Antibody variants against DNA polymerase III subunit chi

The binder, an antibody Fv, covered a surface of Cysteiniphilum DNA polymerase III subunit chi formed by one face of a helix and the strands and loops beside it. This surface mixed nonpolar side chains with basic residues, glutamines and exposed backbone. All structures and outcomes here were computed rather than measured, so each verdict on binding is a prediction drawn from a modeled interface.

Target sequence: MNIDFFILPTQDDEQFYQFVSTQVKSYYEAGKTVVIYAEDLSCKELDARLWFNGKDDFLPHAYMAEVSPDYAKLPVVLVSEAASLKGINKDILIDLTLSDMPASNELKHLVKIVDQEPLRLQASRRYYKALQQQGFTINVHKI

Starting design: VH: QVQLVQSGAEVKKPGASVKVSCKAFGYTDINYYMHWVRQAPGQGLEWVGWINIKNGNTNYAQKFQGRVTMTRDTSISTAYMELSRLRSDDTAVYYCAWDDMSFGILDIWGQGTMVTVSS VL: DIQMTQSPSSVSASVGDRVTIACRASESIGSVLNWYQQRPGKAPQLLIYAASFLQSGVPSRFSGSGSGTDFTLTINSLQPEDFATYYCQQGKSDPTTFGGGTKLEIK

Predicted complex (target, then binder):
């Protein structure tokens, strides 16, 4: 399992979601499929941003809470419930939650995007230490 | 659970160099930064720089640029700081400090290495 | 470089007292402020990160607050082991910088 932590120097939500949107577009253009796991409001924010990101490029995506299950086949999906990750088989999981997602061999590539916002920092530091104690290799990218 | 153990005290003459080591125990990952921080007797803390353990990239405080070299050997979990052209005002305890997420949070410190520069 | 100014430089207090230590940054650092305790002859130890979060194992009598440029460390009900020097440190930008320290002495 590949684990990447992207460390942003900022602490405002605008720059955080802008980076997430750019990163998702980059993965999609590389032919990767993505699931974004985040709270409902964050999913709604990102869903809107993905519609306007790269207007000349088609970026098929859906927030699964607002559409039929058939949309899970799209290359980019957003979910707000851990149970909704069951049966979603994507190349990359971007976890934007403040919770510790259980690491498993089923995950091919886990991505955490973190910044200096205090709650995101605290949650990410806790999760990093938990993954490290389990013996995972974590790639850290200071932006 | 992670512990940093530094090399022993050094006494040097002006113009010499010193190389301090910092070995990590209970550690299995190379994705972290090692900072070096010094403290002159009776004084506060002064940042020297960091090394990215994974790739070897460094960033030094301007004051030390050209005199400090930070290196690492990941095969033995050891970081090094070498300070050259020593002068008496380099007399200090030199600490290594672990920054596991590159946030600048120094959560584990070595015991310190006293470097004394005297003529 | 971001300069960190601590006040007071020293404070005398008794066991059981409440002490507040101030730290000011020369420009906004948001909440990227850490606090360290250094006992005599020992290495510094992380107490508080991100202005207000206690490091694992730090007693709840320690608390931190502030954002932007003005930060405080508060110690409630001082214990004998709390007589030490305290440093603030900004982690927002390189070079990371420390305050001058506040020495907490027994009255």
């Amino acid at each position: 399992m590949n684990i990447d932590f992207f460390i942003l120097p900022t602490q405002d939500d605008e720059q955080f979601y802008q980076f997430v949107s750019t990163q998702v577009k980059s993965y999609y253009e590389a032919g990767k499929t993505v699931v974004i796991y985040a709270e409902d409001l964050s999913c709604k924010e990102l869903d809107a941003r993905l519609w306007f990101n790269g207007k000349d490029d088609f970026l098929p995506h859906a927030y699964m809470a607002e559409v039929s299950p058939d949309y899970a086949k799209l290359p980019v999906v957003l979910v707000s419930e851990a149970a909704s990750l069951k049966g979603i088989n994507k190349d990359i999981l971007i976890d934007l939650t403040l919770s510790d997602m259980p690491a498993s061999n089923e995950l091919k590539h886990l991505v955490k995007i973190v910044d200096q916002e205090p709650l995101r920092l605290q949650a990410s530091r806790r999760y990093y230490k938990a993954l490290q104690q389990q013996g995972f290799t974590i790639n850290v990218h200071k932006i | 659970q992670v512990q940093l153990v530094q090399s022993g005290a050094e006494v040097k003459k002006p113009g010499a160099s010193v190389k301090v080591s910092c070995k990590a125990f209970g550690y299995t990952d190379i994705n972290y930064y090692m900072h070096w921080v010094r403290q002159a007797p009776g004084q506060g803390l002064e940042w020297v720089g960091w090394i990215n353990i994974k790739n070897g990239n460094t960033n030094y405080a301007q004051k030390f640029q050209g005199r400090v070299t930070m290196t690492r050997d990941t095969s033995i979990s050891t970081a090094y700081m070498e300070l050259s052209r020593l002068r008496s005002d380099d007399t200090a305890v030199y600490y290594c400090a672990w920054d596991d997420m590159s946030f600048g949070i120094l959560d584990i410190w070595g015991q310190g290495t006293m470097v004394t520069v005297s003529s | 470089d971001i300069q960190m100014t601590q006040s007071p430089s020293s404070v005398s207090a008794s066991v059981g007292d409440r002490v507040t230590i101030a730290c000011r940054a020369s420009e906004s650092i948001g909440s990227v402020l850490n606090w360290y305790q250094q006992r005599p002859g020992k290495a510094p130890q992380l107490l508080i990160y991100a202005a207000s979060f206690l490091q694992s194992g730090v007693p709840s009598r320690f608390s931190g607050s502030g954002s932007g440029t003005d930060f405080t460390l508060t110690i409630n009900s001082l214990q004998p082991e709390d007589f030490a020097t305290y440093y603030c440190q900004q982690g927002k930008s390189d070079p990371t910088t420390f305050g001058g320290g506040t020495k907490l002495e027994i009255k």

Binder residues carry H: or L: for the heavy or light chain, numbered sequentially along each, and target residues have no prefix. At the start, CDR-H3 set H:Met101 and H:Phe103 between the helix and strands, while H:Asp107 paired with Arg125 and Lys129. CDR-H1 reached Tyr128 and Ile138, and the light chain covered Gln116, Pro118 and Gln122.

The first variant, L:S31I in CDR-L1, scored below the starting design. The serine had only grazed Gln11 and Pro118. With isoleucine the complex could not be modeled reliably, so contacts did not explain the drop.

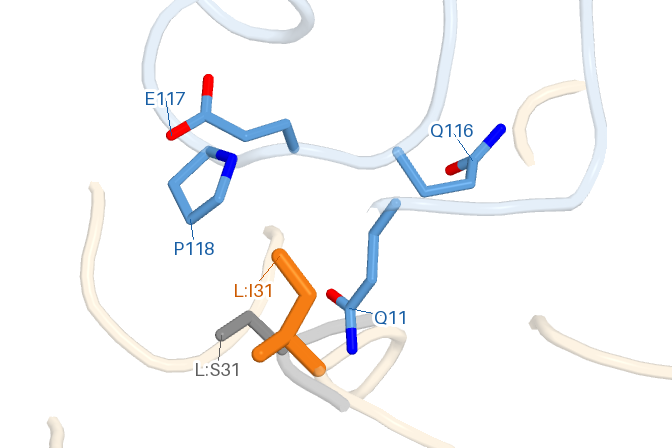
L:S31I near target Gln11, Gln116 and Pro118, with the old side chain gray, the new one orange and target residues blue. Each close-up shows one of several predicted models, with close polar atoms joined by dashes; the text goes by what most predictions agree on, which may be fewer bonds.

L:S52Y in CDR-L2 scored above the start and became the best design so far. Serine had made no stable contact, whereas tyrosine rested against Pro118 on the helix. Aromatic rings stack well on proline, which probably accounted for the gain.

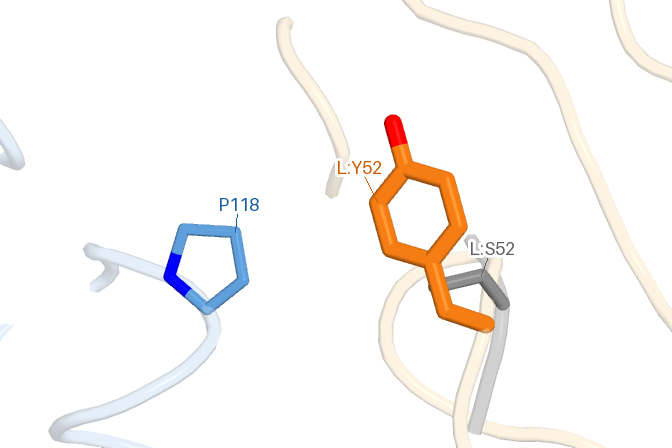
L:S52Y beside target Pro118.

Adding H:F103V in CDR-H3 gave a variant that scored far above the best design so far, and it was carried forward. Phenylalanine had touched Ile7, Val114, Asp115, Gln116 and Leu121; valine kept only Leu121. Elsewhere, H:Asp29 gained hydrogen bonds to Tyr128 and Gln132, and the H:Asn31 side chain bonded to Tyr128, although H:Asp100 lost its salt bridge to Lys129. The bulky ring may have kept CDR-H1 from settling against the helix.

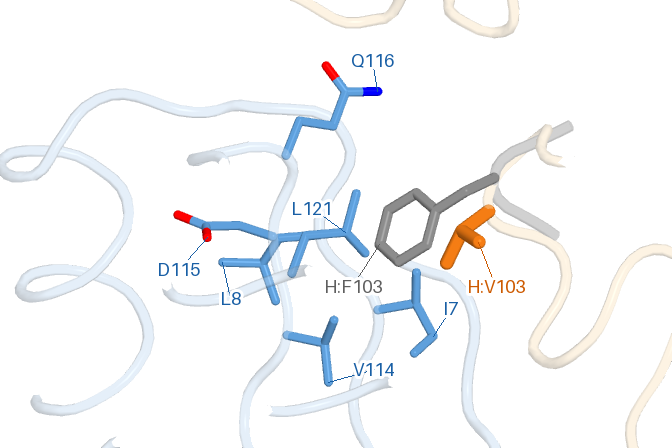
H:F103V among target Ile7, Val114, Gln116 and Leu121.

The framework substitution L:Y49L scored below the best design so far. Tyrosine had spanned Gln122 and Arg125, but leucine reached only Arg125, and H:Ile105 lost its own contact with that arginine. A broad ring seemed to support these long side chains better than a branched one.

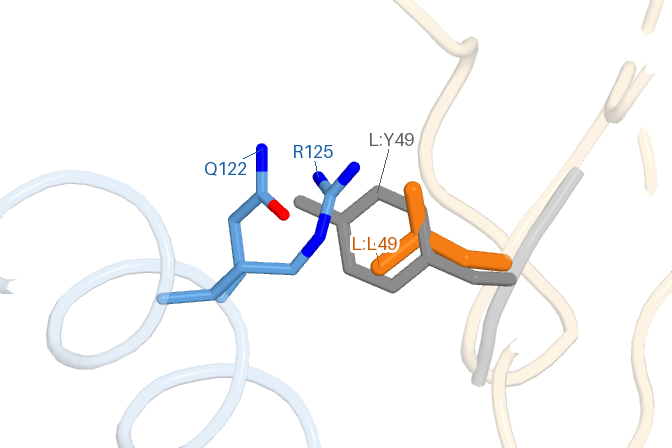
L:Y49L with target Gln122 and Arg125.

With H:N31R in CDR-H1, the variant scored far below the best design so far. Asparagine had hydrogen-bonded to Tyr128 and the backbone of Ile138 and Val140, while arginine merely brushed Tyr128. CDR-H3 also lost contacts with Ile7, Tyr128 and Lys142. Arginine was probably too long for a site that a short amide could bridge.

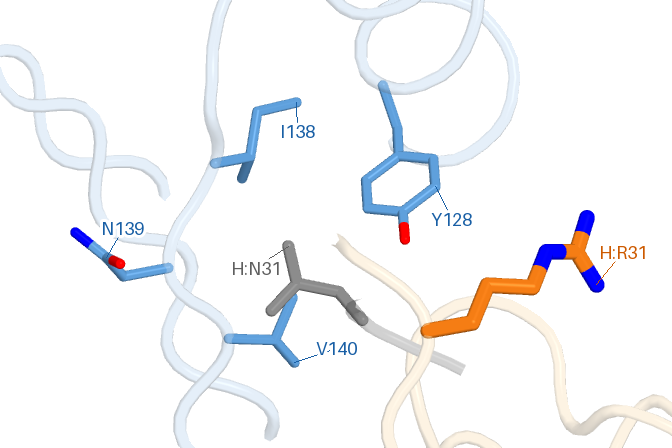
H:N31R near target Tyr128, Ile138 and Val140.

H:N31Y, at the same position, scored below the best design so far. Tyrosine lay along Thr137, Ile138 and Asn139 and bonded to Asn139, but held Tyr128 only through its backbone. Asparagine's bonds to the target backbone disappeared, as did those from H:Asp29 to Tyr128 and Gln132. The added packing apparently could not replace that polar network.

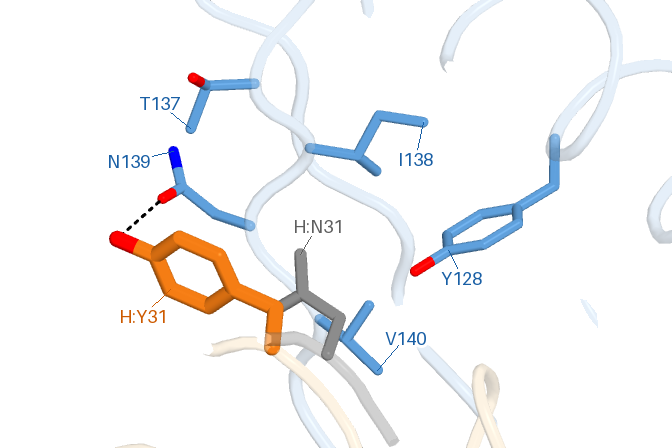
H:N31Y with target Tyr128 and Thr137 through Val140.

The CDR-H3 variant H:I105Y scored far below the best design so far. Isoleucine had leaned on Arg125, whose long aliphatic stem suits a nonpolar partner. The variant gave no trustworthy binding geometry, so crowding by the larger ring remained a guess.

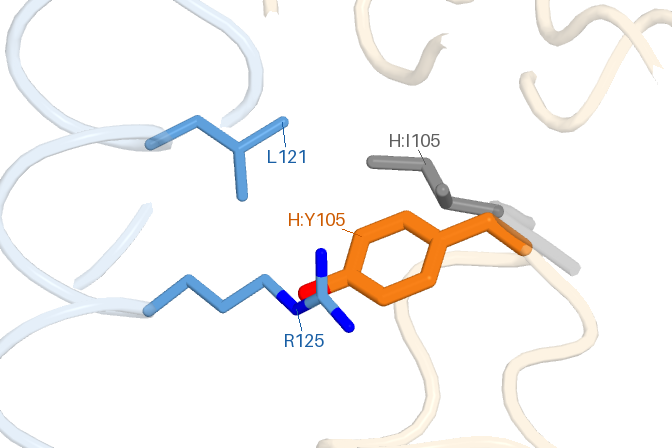
H:I105Y beside target Leu121 and Arg125.

Together, H:Y27F, H:D29E and H:D100T scored far below the best design so far. H:Tyr27 had touched Gln132, H:Asp29 had bonded to Tyr128 and Gln132, and H:Asp100 had lain against Tyr128. The substitutions removed a hydroxyl, lengthened an acid and deleted a charge around one patch. No dependable model emerged, and the loss could not be assigned to any one of them.

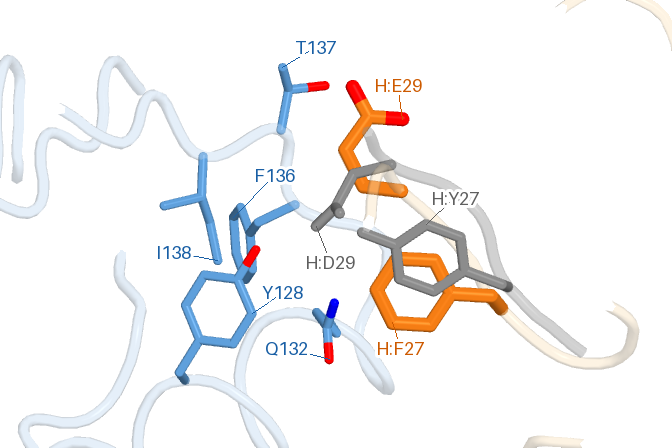
H:D29E and H:Y27F laid onto the earlier design's pose, near target Tyr128, Gln132 and Ile138.

H:M101Y also scored far below the best design so far. Methionine had fitted between Phe5 and Ile7 on a strand and Arg125 and Tyr128 on the helix. The variant could not be placed with confidence, but a rigid ring may have been unable to follow the path of the flexible methionine.

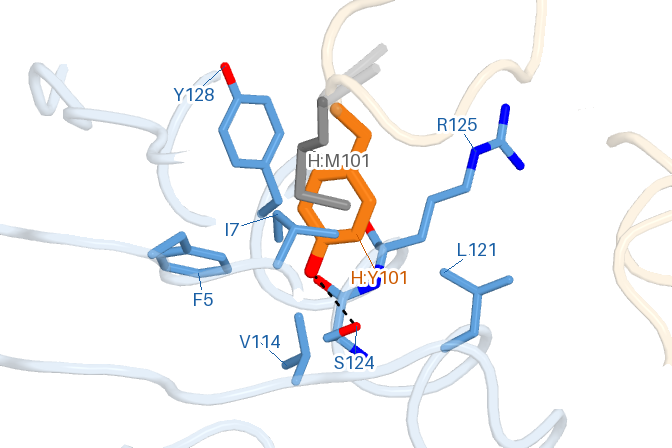
H:M101Y among target Phe5, Ile7, Arg125 and Tyr128.

In CDR-L1, L:G30L scored far below the best design so far. Leucine made fuller contact with Gln11, which glycine had hardly reached. Across the interface, however, H:Asp29 lost its bonds to Tyr128 and Gln132, and H:Asn31 traded its side-chain bond to Tyr128 for a backbone one. Bulk at this edge may have shifted the whole Fv.

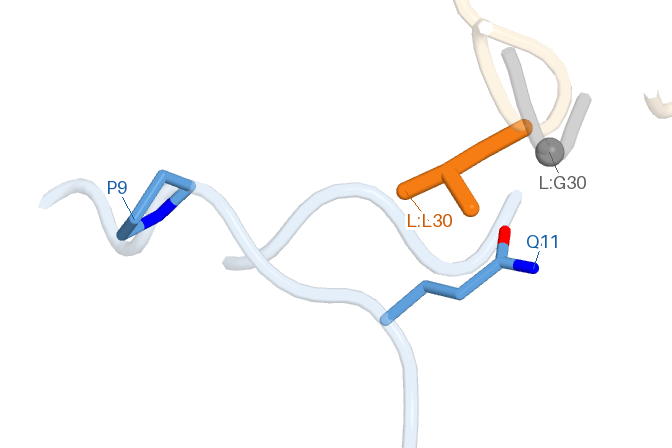
L:G30L near target Pro9 and Gln11.

H:Y27M scored about level with the best design so far and was not kept. Tyrosine had rested on Gln132, and methionine found no lasting partner, suggesting that this contact contributed little.

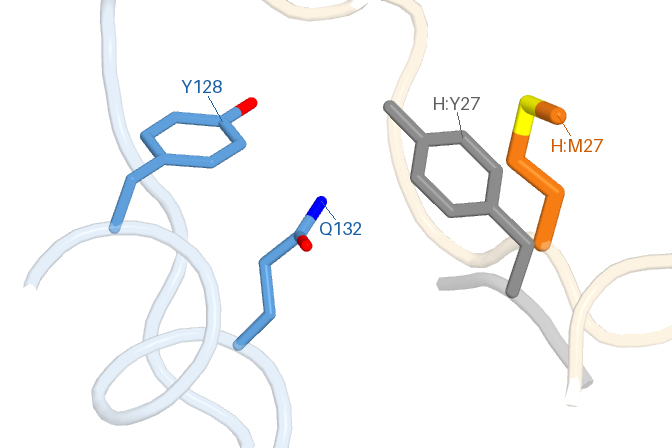
H:Y27M with target Tyr128 and Gln132.

The variant carrying H:S102P in CDR-H3 scored above the best design so far and replaced it. Proline stayed against Lys142 but gave up serine's backbone hydrogen bond to it. Neighboring H:Met101 gained contact with Val114, and L:Ser31 took over from L:Ala50 at Pro118. Proline restricts the backbone and may have held the loop in a shape that suited the site.

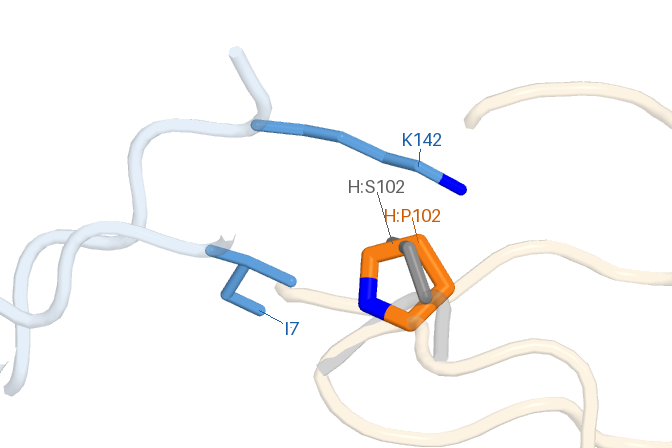
H:S102P beside target Ile7 and Lys142.

L:I29T in CDR-L1 scored on a par with the new best design so far and was set aside. Isoleucine had only skimmed Gln11, and threonine made no consistent contact. New contacts from H:Tyr27 to Gln132 and from the L:Lys92 backbone to Gln116 brought no evident benefit.

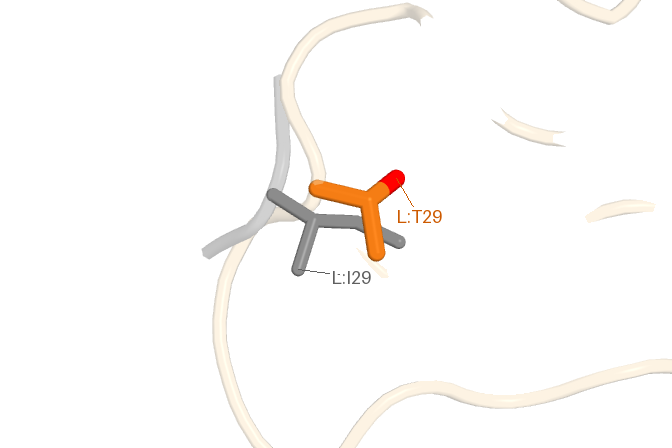
L:I29T, with no target residue close enough to be drawn.

Combining H:N31V, H:P102V and L:Y49E produced a variant that scored far below the best design so far. H:Val31 still touched Val140 but lacked asparagine's bonds to Tyr128 and Ile138, and H:Val102 remained against Lys142. L:Glu49 formed a salt bridge with Arg125 while losing Gln122. Hydrogen bonds from H:Asp29 and from H:Lys54 in CDR-H2 also vanished. These losses may have outweighed the new charge pairing, though no single cause was isolated.

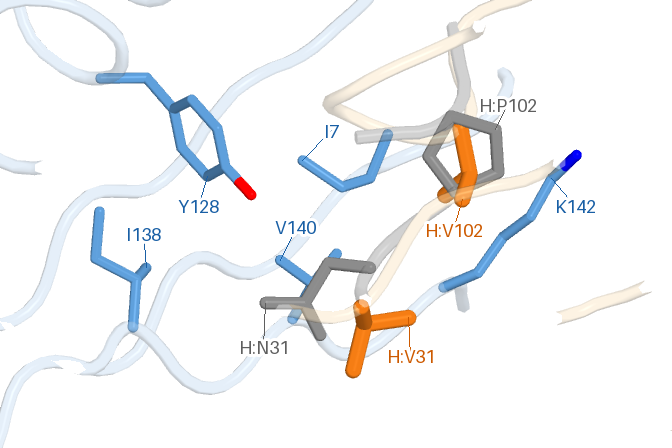
H:N31V and H:P102V near target Tyr128, Ile138, Val140 and Lys142.

On its own, H:N31S scored below the best design so far. Serine preserved the bond to the Ile138 backbone and the contact with Val140, but bonded to Tyr128 through its backbone instead. H:Asp29 again lost Tyr128 and Gln132, and H:Lys54 lost the Val140 backbone. Taken with the other replacements here, this suggested that the site called for both the length and the amide of asparagine.

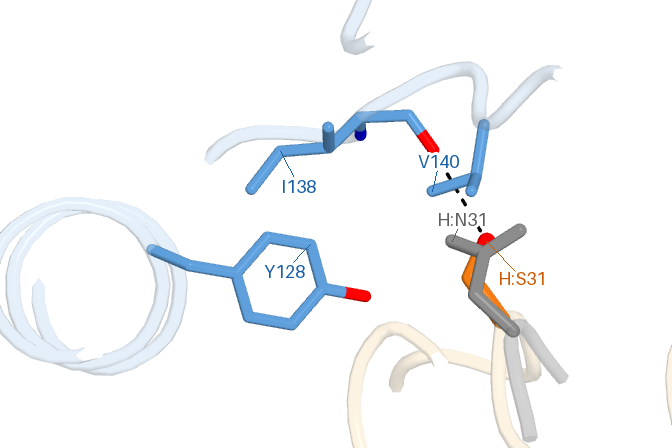
H:N31S with target Tyr128, Ile138 and Val140.

H:W98R, H:D107E and L:F53I jointly scored above the best design so far, and all were kept. H:Arg98 just reached Gln132, where tryptophan had made no stable contact. H:Glu107 maintained the salt bridges to Arg125 and Lys129, and L:Ile53 retained Pro118 and Gln122 but released Leu119. Elsewhere, H:Tyr33 bonded to Lys142, the H:Val103 backbone bonded to Gln116 and H:Tyr27 met Gln132, while H:Met101 left Phe5. The gain may have come from this wider adjustment, and no single substitution could be credited.

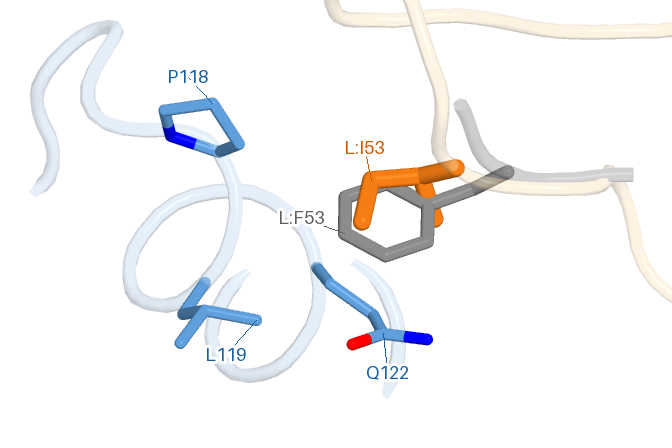
L:F53I beside target Pro118, Leu119 and Gln122.

That variant was the best overall, scoring far above the start with a confidently predicted interface. It carried H:W98R, H:S102P, H:F103V, H:D107E, L:S52Y and L:F53I.

Final design: VH: QVQLVQSGAEVKKPGASVKVSCKAFGYTDINYYMHWVRQAPGQGLEWVGWINIKNGNTNYAQKFQGRVTMTRDTSISTAYMELSRLRSDDTAVYYCARDDMPVGILEIWGQGTMVTVSS VL: DIQMTQSPSSVSASVGDRVTIACRASESIGSVLNWYQQRPGKAPQLLIYAAYILQSGVPSRFSGSGSGTDFTLTINSLQPEDFATYYCQQGKSDPTTFGGGTKLEIK

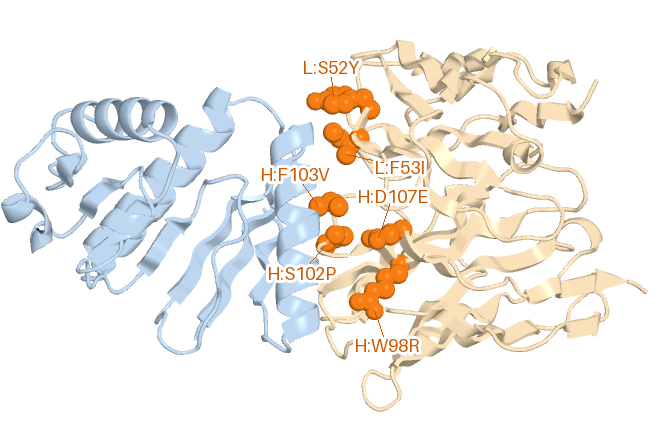
The whole final complex, with the target pale blue, the binder pale orange and side chains that differ from the start as orange spheres.

At the center of this site, the predictions favored compact or flexible nonpolar side chains in CDR-H3: H:Met101 between strands and helix, H:Pro102 against Lys142, H:Val103 against Leu121 and H:Ile105 against Arg125. An acid at H:107 faced Arg125 and Lys129 in both the starting and final designs. On one flank they favored short polar residues, with H:Asp29 bonding to Tyr128 and Gln132 and H:Asn31 to the Ile138 backbone. On the other they favored tyrosines, at L:49 across Gln122 and Arg125 and at L:52 on Pro118.

The predictions disfavored the aromatic rings tried at H:101, H:103 and H:105, larger nonpolar residues at L:30 and L:31, and every tested replacement of H:Asn31. Extra local contact was a poor trade whenever it came with the loss of the CDR-H1 hydrogen bonds around Tyr128.